Engineer: How does a small helical binder grip a site where greasy side chains lie among charged groups and exposed backbone? The target is PilM, a type IV pilus biogenesis protein from Paraburkholderia fungorum.

The target sequence is: MALFVFAMMSVALTLARHQASSSVPNVQVVNIASAAAQFLNYRSAVMAFMGANPTYTGTLSTSQLAPYNHGFSASFTSQYAAGNAISAISNGYEVTVYAALPVGTLETLLEQTGDDVSFGVSAGSTWTSKALEAGVVPTPQPLNTSLASAGDIVSVFESRN

The starting binder is: SSPEAFYYQVQLRMILKKIERRGVAALSEADREKIRMALANAGEDPEVRELLRRILAYLEAAA

Here is the predicted structure of the unmutated complex.
């Protein structure tokens, strides 16, 4: 009984905060669209760097990505705690791109990419692909980094030699 | 081995994973456009050609 009442109070408080936020029309929609576009461009910059530097492993700085940046701001990584990790696997590389993006951004990413299977959510040490959840029991996969905090949106993908 | 070939390898690997887990019916128009672009533009990269071969085999079997 007490746990149920607490849960209902939490929902009511969340809804009240949402209504106050919606008094500024279109700001949340603009922020989600901007965050999604910047995350996609950040991910594309990491991909482009890897295509030009096919043996690189580690974490790429904003300055290393600058030649490949076509649409994320200089403050993107600090604003969203965004980052990347590139690690070697048996015959190629595994890449994680992560960020603490606004609520609603994952859905926008899936819509814009046609349910790209690389997008999902971190649980801290694992992630689950959102597109592969549909009609399938989710199977968490290990992350190649501890830096993608639980709740972060991630994109995880591979290249092979 | 070019940056363009690397891009197509990554995209096609994701598409193939979707087909293997959810079937060809799950492919979006965005996925189909990426396949068409790879066919037109990826050149002779062996990994991209192998991924295309596997994807097209699934599409042919479903037709």
């Amino acid at each position: 009984m007490a746990l149920f009442v607490f849960a209902m109070m939490s929902v009511a408080l969340t809804l009240a905060r949402h209504q106050a936020s919606s008094s500024v029309p279109n700001v949340q929609v603009v922020n989600i669209a901007s965050a999604a576009a910047q995350f996609l461009n950040y991910r594309s910059a990491v991909m482009a760097f890897m295509g030009a530097n096919p043996t690189y492993t580690g974490t790429l700085s904003t300055s290393q990505l600058a030649p490949y940046n076509h649409g994320f701001s200089a403050s993107f990584t600090s604003q969203y705690a965004a980052g990347n990790a590139i690690s070697a696997i048996s015959n190629g590389y595994e890449v994680t791109v992560y960020a603490a993006l606004p609520v609603g951004t994952l859905e926008t990413l899936l819509e814009q990419t046609g349910d790209d299977v690389s997008f999902g959510v971190s649980a801290g040490s694992t992630w689950t692909s959102k597109a592969l959840e549909a009609g399938v029991v989710p199977t968490p996969q290990p992350l190649n980094t501890s830096l993608a905090s639980a709740g972060d949106i991630v994109s995880v993908f591979e290249s092979r030699n | 081995s070019s940056p363009e070939a690397f891009y197509y390898q990554v995209q096609l690997r994701m598409i193939l994973k979707k087909i293997e887990r959810r079937g060809v019916a799950a492919l979006s128009e965005a996925d189909r456009e990426k396949i068409r672009m790879a066919l037109a533009n990826a050149g002779e990269d062996p990994e991209v050609r192998e991924l295309l071969r596997r994807i097209l085999a699934y599409l042919e079997a479903a037709a």

Analyst: It has to cover the nonpolar patches while giving polar groups partners to replace the water they lose. All structures and binding effects here are computed, not measured. Each variant is compared with the parent sequence, the best binder so far.

Engineer: What happens if the binder takes serine 1 to asparagine, arginine 22 to glutamine and lysine 34 to arginine?

Analyst: Ser1 grazes target Gly51. Arg22, in the binder's first helix, hydrogen-bonds to the target's Ala131 backbone and rests on its Leu132. Lys34, in the second helix, forms a salt bridge with target Asp116. Predicted affinity decreases sharply, and no reliable binding arrangement emerges. Glutamine may fall short of that backbone, but the changes cannot be separated.

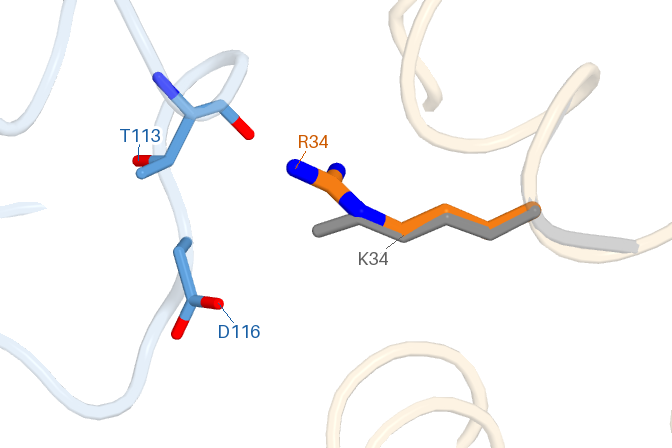
Lysine 34 to arginine, overlaid on the parent pose near target Thr113 and Asp116, with the old side chain gray, the new one orange and target residues blue. In every panel, a dashed line is a polar contact in that particular model; some don't hold up in repeat predictions, and the text doesn't count them.

Engineer: What about valine 10 to phenylalanine, arginine 22 to lysine and glycine 43 to arginine?

Analyst: Val10, in the first helix, nestles against target Met47 and Phe157, while the binder's loop residue Gly43 has no lasting contact. The combination is computed to be strongly unfavorable, and its placement is uncertain. A ring could crowd valine's space, and lysine keeps arginine's charge without its hydrogen-bonding geometry.

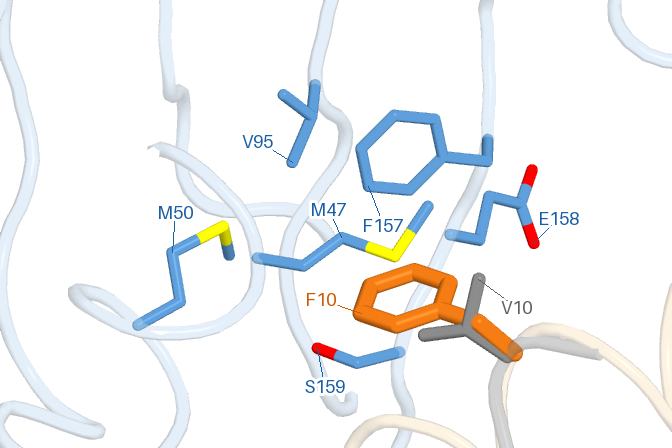
Valine 10 to phenylalanine, overlaid on the parent pose near target Met47 and Phe157.

Engineer: And glutamine 9 to glutamate with arginine 22 to methionine?

Analyst: Gln9 lies against the target's Ser159 and Arg160 and hydrogen-bonds to the latter's backbone; Arg22 holds target Ala131. This pair is expected to reduce affinity greatly, leaving no dependable pose. Neither replacement side chain normally donates hydrogen bonds, which could matter beside backbone carbonyls.

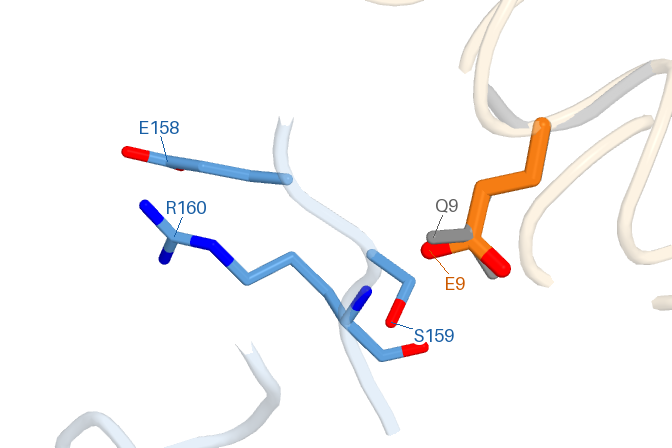
Glutamine 9 to glutamate, overlaid on the parent pose near target Ser159 and Arg160.

Engineer: Take valine 10 to arginine, lysine 17 to alanine and lysine 34 to arginine.

Analyst: Val10 covers target Met47 and Phe157, Lys17 brushes target Val117 and Leu132, and Lys34 pairs with target Asp116. Predicted affinity decreases steeply, and the complex is poorly defined. Putting a long, charged side chain against a nonpolar patch is one plausible cost.

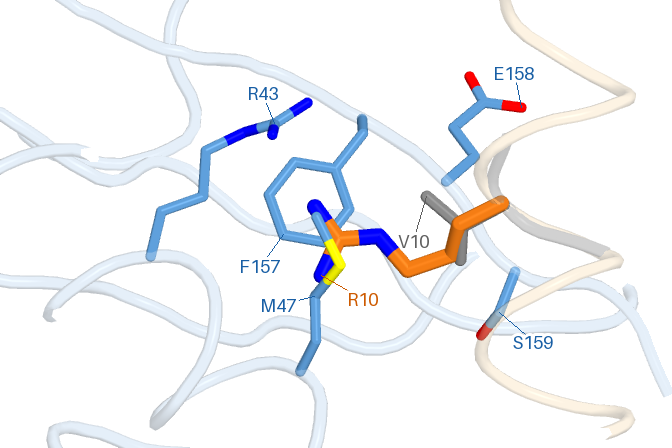
Valine 10 to arginine, overlaid on the parent pose near target Arg43, Met47 and Phe157.

Engineer: How about valine 10 to phenylalanine with methionine 14 to tyrosine?

Analyst: Met14 sits a helical turn beyond Val10's patch, against the target loop at Val117 and Ser118. The result is computed to be highly unfavorable, with no trustworthy fit. Neighboring rings may keep the helix from lying close.

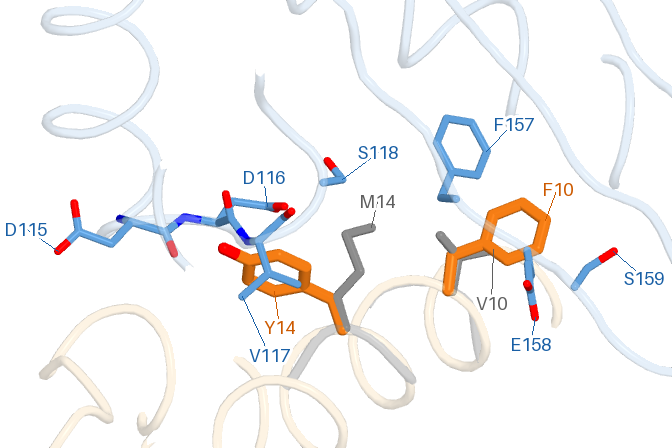
Methionine 14 to tyrosine and valine 10 to phenylalanine, overlaid on the parent pose near target Val117, Ser118 and Phe157.

Engineer: What comes of phenylalanine 6 to tyrosine and glutamine 9 to methionine?

Analyst: Phe6 fits among the target's Met47, Met50, Gly51 and Ser159, and Gln9 bonds to its Arg160 backbone. A large decrease in affinity is predicted, without a settled pose. Tyrosine may bury an unpartnered hydroxyl, while methionine cannot replace glutamine's hydrogen bond.

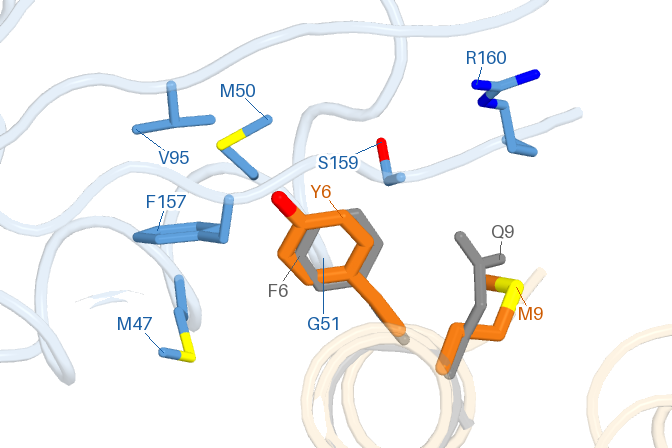
Phenylalanine 6 to tyrosine and glutamine 9 to methionine, overlaid on the parent pose near target Met47, Met50 and Arg160.

Engineer: And proline 3 to glutamine with phenylalanine 6 to leucine?

Analyst: Pro3, near the start of the first helix, rests on target Gly51, which Phe6 also touches. These changes are expected to reduce affinity substantially, and the binder finds no clear position. Leucine stays hydrophobic but may not reproduce the ring's broad, flat contact.

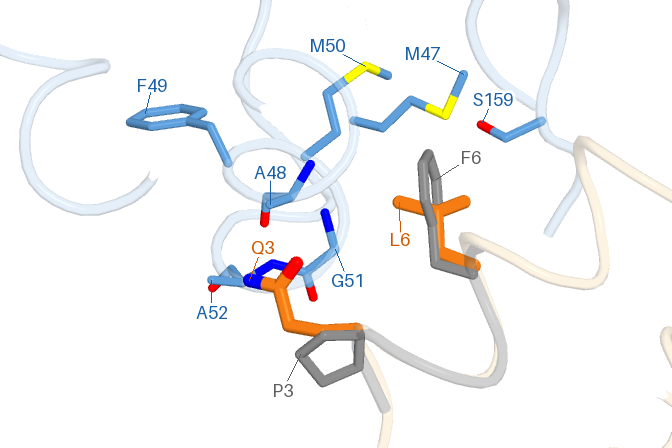
Phenylalanine 6 to leucine and proline 3 to glutamine, overlaid on the parent pose near target Met47, Met50 and Gly51.

Engineer: Suppose phenylalanine 6 to leucine comes with arginine 13 to alanine.

Analyst: Phe6 covers the target's methionines, and Arg13 lies along its Glu158 and Arg160, despite sharing the latter's charge. Predicted affinity decreases heavily, with no credible pose. Lost packing may outweigh any relief from repulsion. Leucine is suspect again, though it never appears alone.

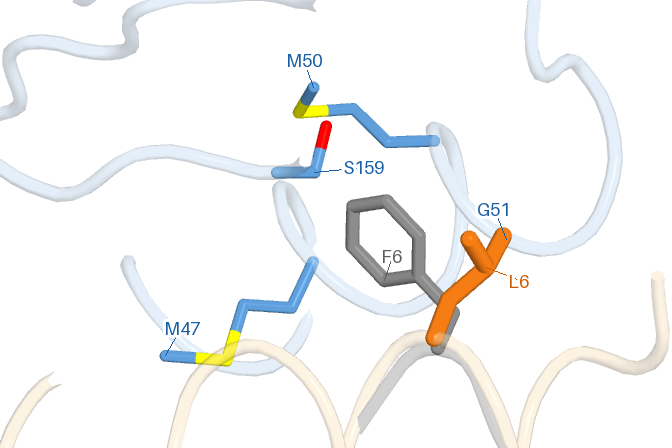
Phenylalanine 6 to leucine, overlaid on the parent pose near target Met47, Met50 and Ser159.

Engineer: What of tyrosine 7 to histidine and arginine 22 to asparagine?

Analyst: Tyr7 only skims target Met47, whereas Arg22 bonds to the target's Ala131 backbone. The pair is computed to be very unfavorable, and the arrangement is unresolved. Asparagine may be too short for that bond.

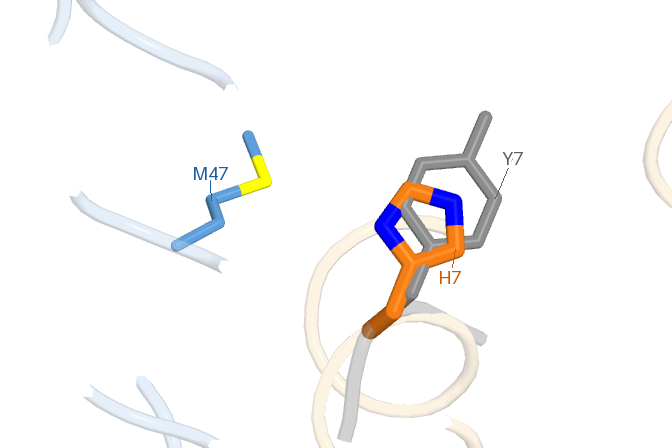
Tyrosine 7 to histidine, overlaid on the parent pose near target Met47.

Engineer: And valine 10 to histidine with arginine 22 to leucine?

Analyst: Val10 contacts target Met47 and Phe157; Arg22 contacts target Ala131 and Leu132. This is expected to reduce affinity markedly, and no convincing complex forms. A polar ring in a greasy spot and a lost hydrogen-bond donor could each contribute.

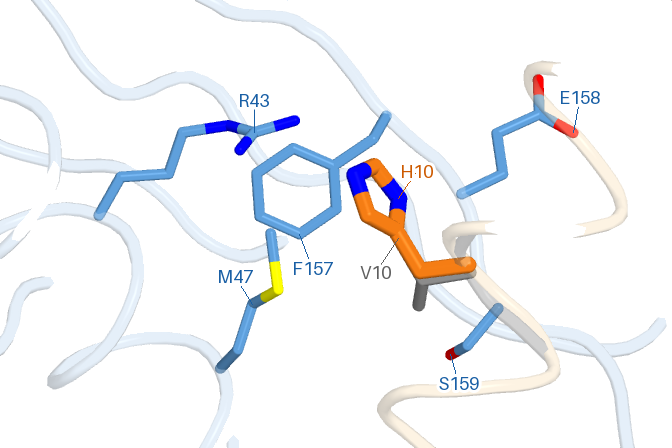
Valine 10 to histidine, overlaid on the parent pose near target Met47 and Phe157.

Engineer: What about glutamine 9 to asparagine and glutamine 11 to glutamate?

Analyst: Gln9 bonds to the target's Arg160 backbone, while Gln11 is only loosely near its Arg43, Met47 and Asp116. Predicted affinity increases, and this becomes the parent sequence. Asn9 keeps the backbone bond, and Glu11 forms a salt bridge with target Arg43, although target Asp116 is close. Binder Arg13 also bonds to the target's Arg160 backbone, and binder Glu47 meets target Asn161. The new charge pair and backbone bond plausibly outweigh the repulsion.

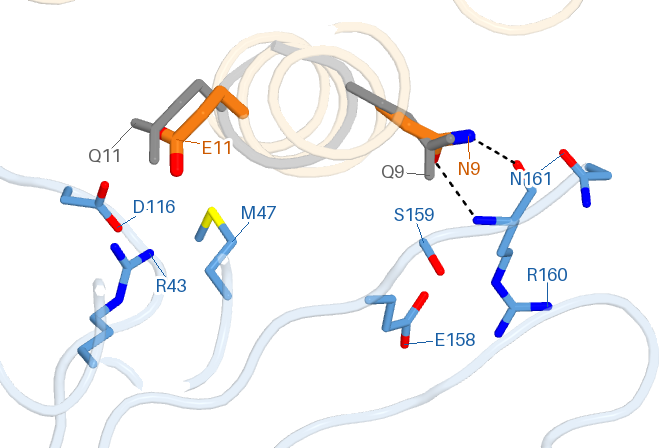
Glutamine 9 to asparagine and glutamine 11 to glutamate, with target Arg43, Asp116 and Arg160.

Engineer: How do arginine 21 to histidine and alanine 30 to isoleucine fare?

Analyst: Arg21 leans on target Leu132, and Ala30, in the second helix, hardly reaches target Thr113. The pair is expected to enhance affinity, so both are carried forward. His21 maintains the leucine contact, and Ile30 now presses against the threonine. Its larger nonpolar side chain may fill a gap, though histidine's share is unknown.

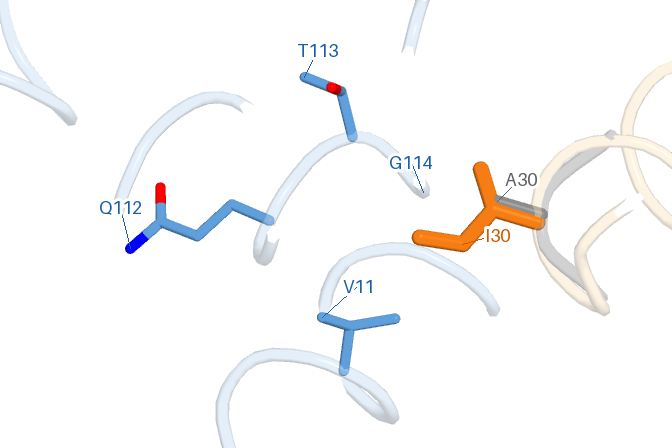
Alanine 30 to isoleucine, with target Gln112, Thr113 and Gly114.

Engineer: Consider methionine 14 to asparagine, glutamate 44 to arginine and glutamate 47 to alanine.

Analyst: Met14 touches target Val117 and Ser118. Loop residue Glu44 has no consistent partner, and Glu47, in the third helix, touches target Arg160 and Asn161. The set is computed to be favorable, and all three enter the parent sequence. Asn14 retains target Val117, Ala47 retains target Asn161, and Arg44 stays unengaged. These contacts do not explain the gain.

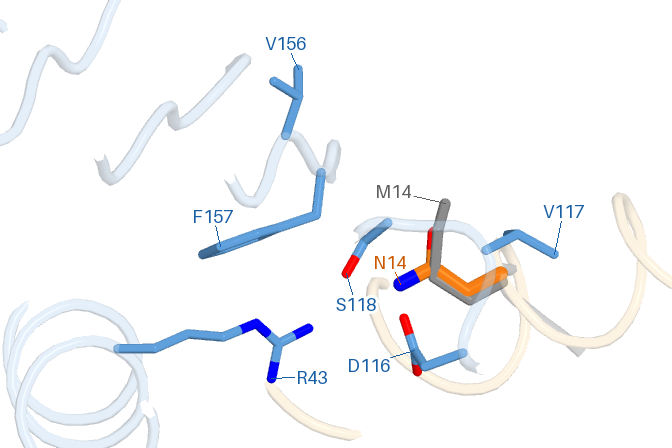
Methionine 14 to asparagine, with target Asp116, Val117 and Ser118.

Engineer: What follows from proline 3 to aspartate and serine 28 to tyrosine?

Analyst: Pro3 sits on target Gly51, and Ser28, in a binder loop, on target Gly114. Predicted affinity decreases sharply. The binder shifts, neither new residue holds a contact, and binder Lys18 loses its bond to the target's Asp115 backbone. Glycines allow close approach, which charge or bulk may obstruct.

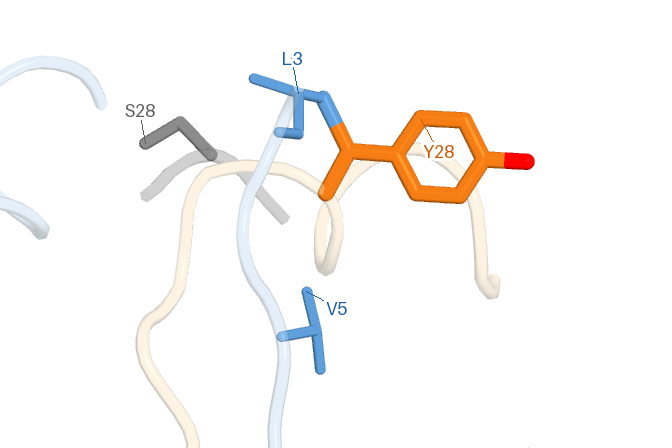
Serine 28 to tyrosine, with the parent overlaid on the new pose near target Leu3 and Val5.

Engineer: And asparagine 9 to histidine, isoleucine 30 to alanine and aspartate 31 to asparagine?

Analyst: Asn9 bonds to the target's Arg160 backbone, Ile30 covers target Thr113, and Asp31 grazes target Gly114. Together they are expected to reduce affinity. His9 preserves its bond and Asn31 gains one to the glycine's backbone, but Ala30 makes only slight contact. Binder Arg13 trades its packing on target Glu158 and its backbone bond for a salt bridge with that glutamate, and binder Lys18 releases target Asp115. The losses apparently outweigh the gains.

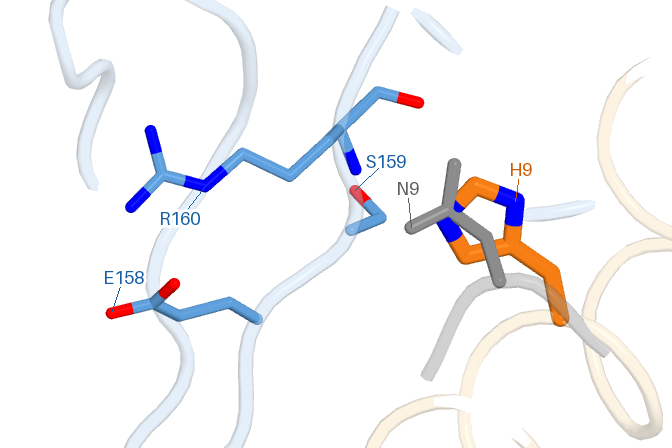
Asparagine 9 to histidine, with target Glu158, Ser159 and Arg160.

Engineer: What about asparagine 9 to serine with asparagine 14 to isoleucine?

Analyst: Asn9 engages target Ser159 and Arg160; Asn14 touches target Val117. Predicted affinity is essentially unchanged, and the parent sequence stays. Ser9 loses steady contact, binder Arg13 gives up its backbone bond and its packing on target Glu158, and binder Lys17 slips off target Val117. Ile14 reaches target Ser118 and Phe157, perhaps compensating with hydrophobic contact.

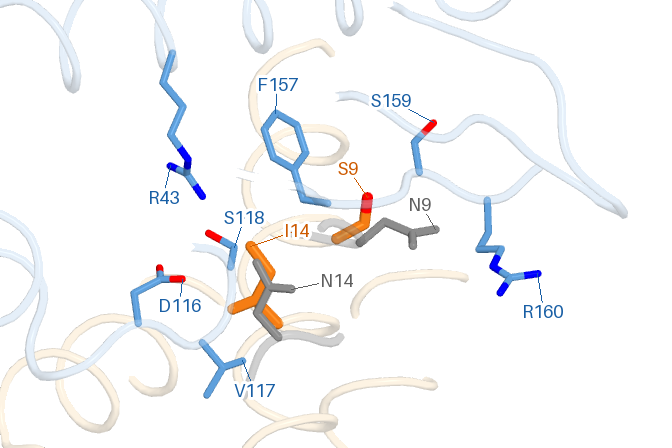
Asparagine 14 to isoleucine and asparagine 9 to serine, with target Ser118, Phe157 and Arg160.

Engineer: Take arginine 13 to glutamate, lysine 18 to valine and arginine 22 to tyrosine.

Analyst: The original residues all bond to target backbone: Arg13 at Arg160, Lys18 at Gly114 and Asp115, and Arg22 at Ala131. The variant is computed to be severely unfavorable, with no reliable placement. Stripping these long donors probably loosens much of the helix.

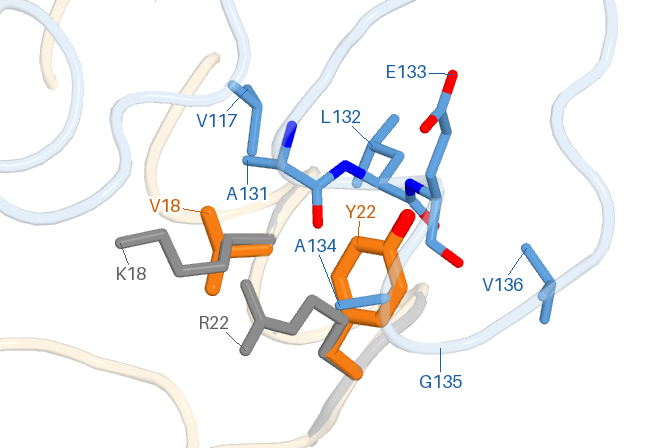
Arginine 22 to tyrosine and lysine 18 to valine, overlaid on the parent pose near target Val117, Ala131 and Leu132.

Engineer: And proline 3 to aspartate with isoleucine 30 to glutamate?

Analyst: Pro3 rests on target Gly51, and Ile30 on target Thr113. A large decrease in affinity is predicted. The binder moves, and neither acid finds a stable partner. Carboxylates are costly to pull from water, so they probably suit these uncharged contacts poorly.

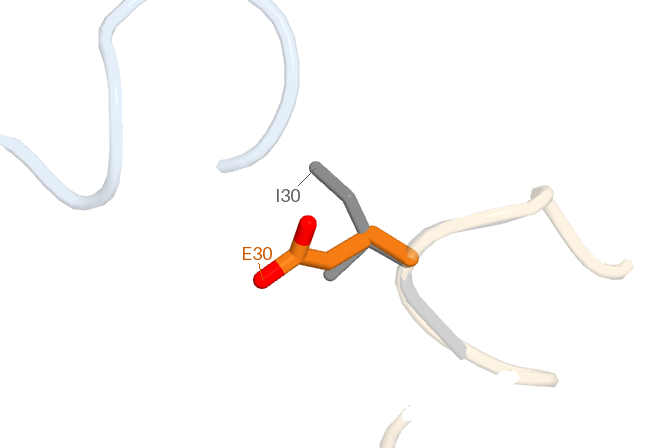
Isoleucine 30 to glutamate, with the parent overlaid on the new pose and no target residue close enough to draw.

Engineer: What about glutamate 11 to arginine and lysine 34 to arginine?

Analyst: Glu11 pairs with target Arg43, and Lys34 with target Asp116. Predicted affinity decreases. Arg34 keeps its salt bridge, but Arg11 has no lasting contact. Binder Asn14 gains a hydrogen bond to target Asp116, and binder Ile30 reaches target Gly114. The broken charge pair at binder position 11 is the likelier cause.

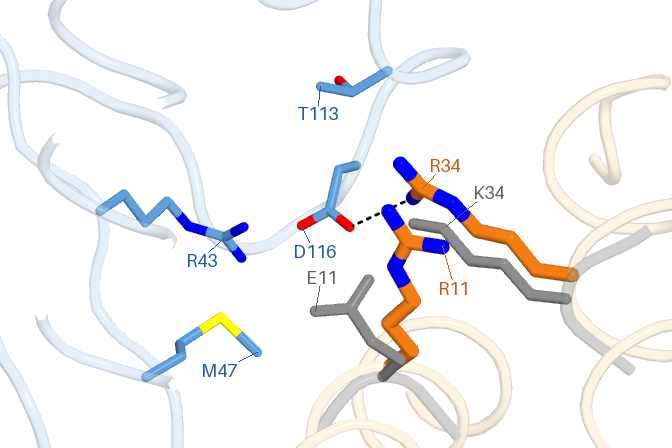
Glutamate 11 to arginine and lysine 34 to arginine, with target Arg43 and Asp116.

Engineer: Which design comes out best overall?

Analyst: The binder carrying Asn9, Glu11, Asn14, His21, Ile30, Arg44 and Ala47. It is expected to enhance affinity greatly over the start, and its modelled interface is confident.

Its sequence is: SSPEAFYYNVELRNILKKIEHRGVAALSEIDREKIRMALANAGRDPAVRELLRRILAYLEAAA

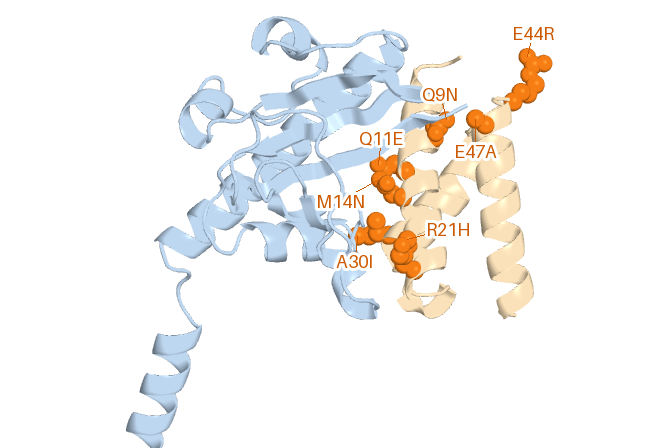
The whole final complex, with the target pale blue, the binder pale orange and side chains that differ from the start as orange spheres.

Engineer: What does this target want from a binder?

Analyst: Changes always come in groups, so each preference is an inference. The predictions favor a nonpolar core on the binder's first helix: compact Pro3 against target Gly51, aromatic Phe6 against target Met47 and Met50, and small, branched Val10 against target Met47 and Phe157. On the second helix, they favor hydrophobic Ile30 over target Thr113.

Around these, they favor hydrogen bonds to target backbone from binder Asn9 and the long, basic Arg13, Lys18 and Arg22. Charges are best matched, with binder Glu11 facing target Arg43 and binder Lys34 facing target Asp116. Binder position 14 accommodates asparagine, or isoleucine alongside Ser9, and His21 covers target Leu132.

The predictions argue against replacing binder Phe6 or Arg22, and against rings or arginine at position 10, bulk at 28, acids at 3 or 30, and a positive charge at 11.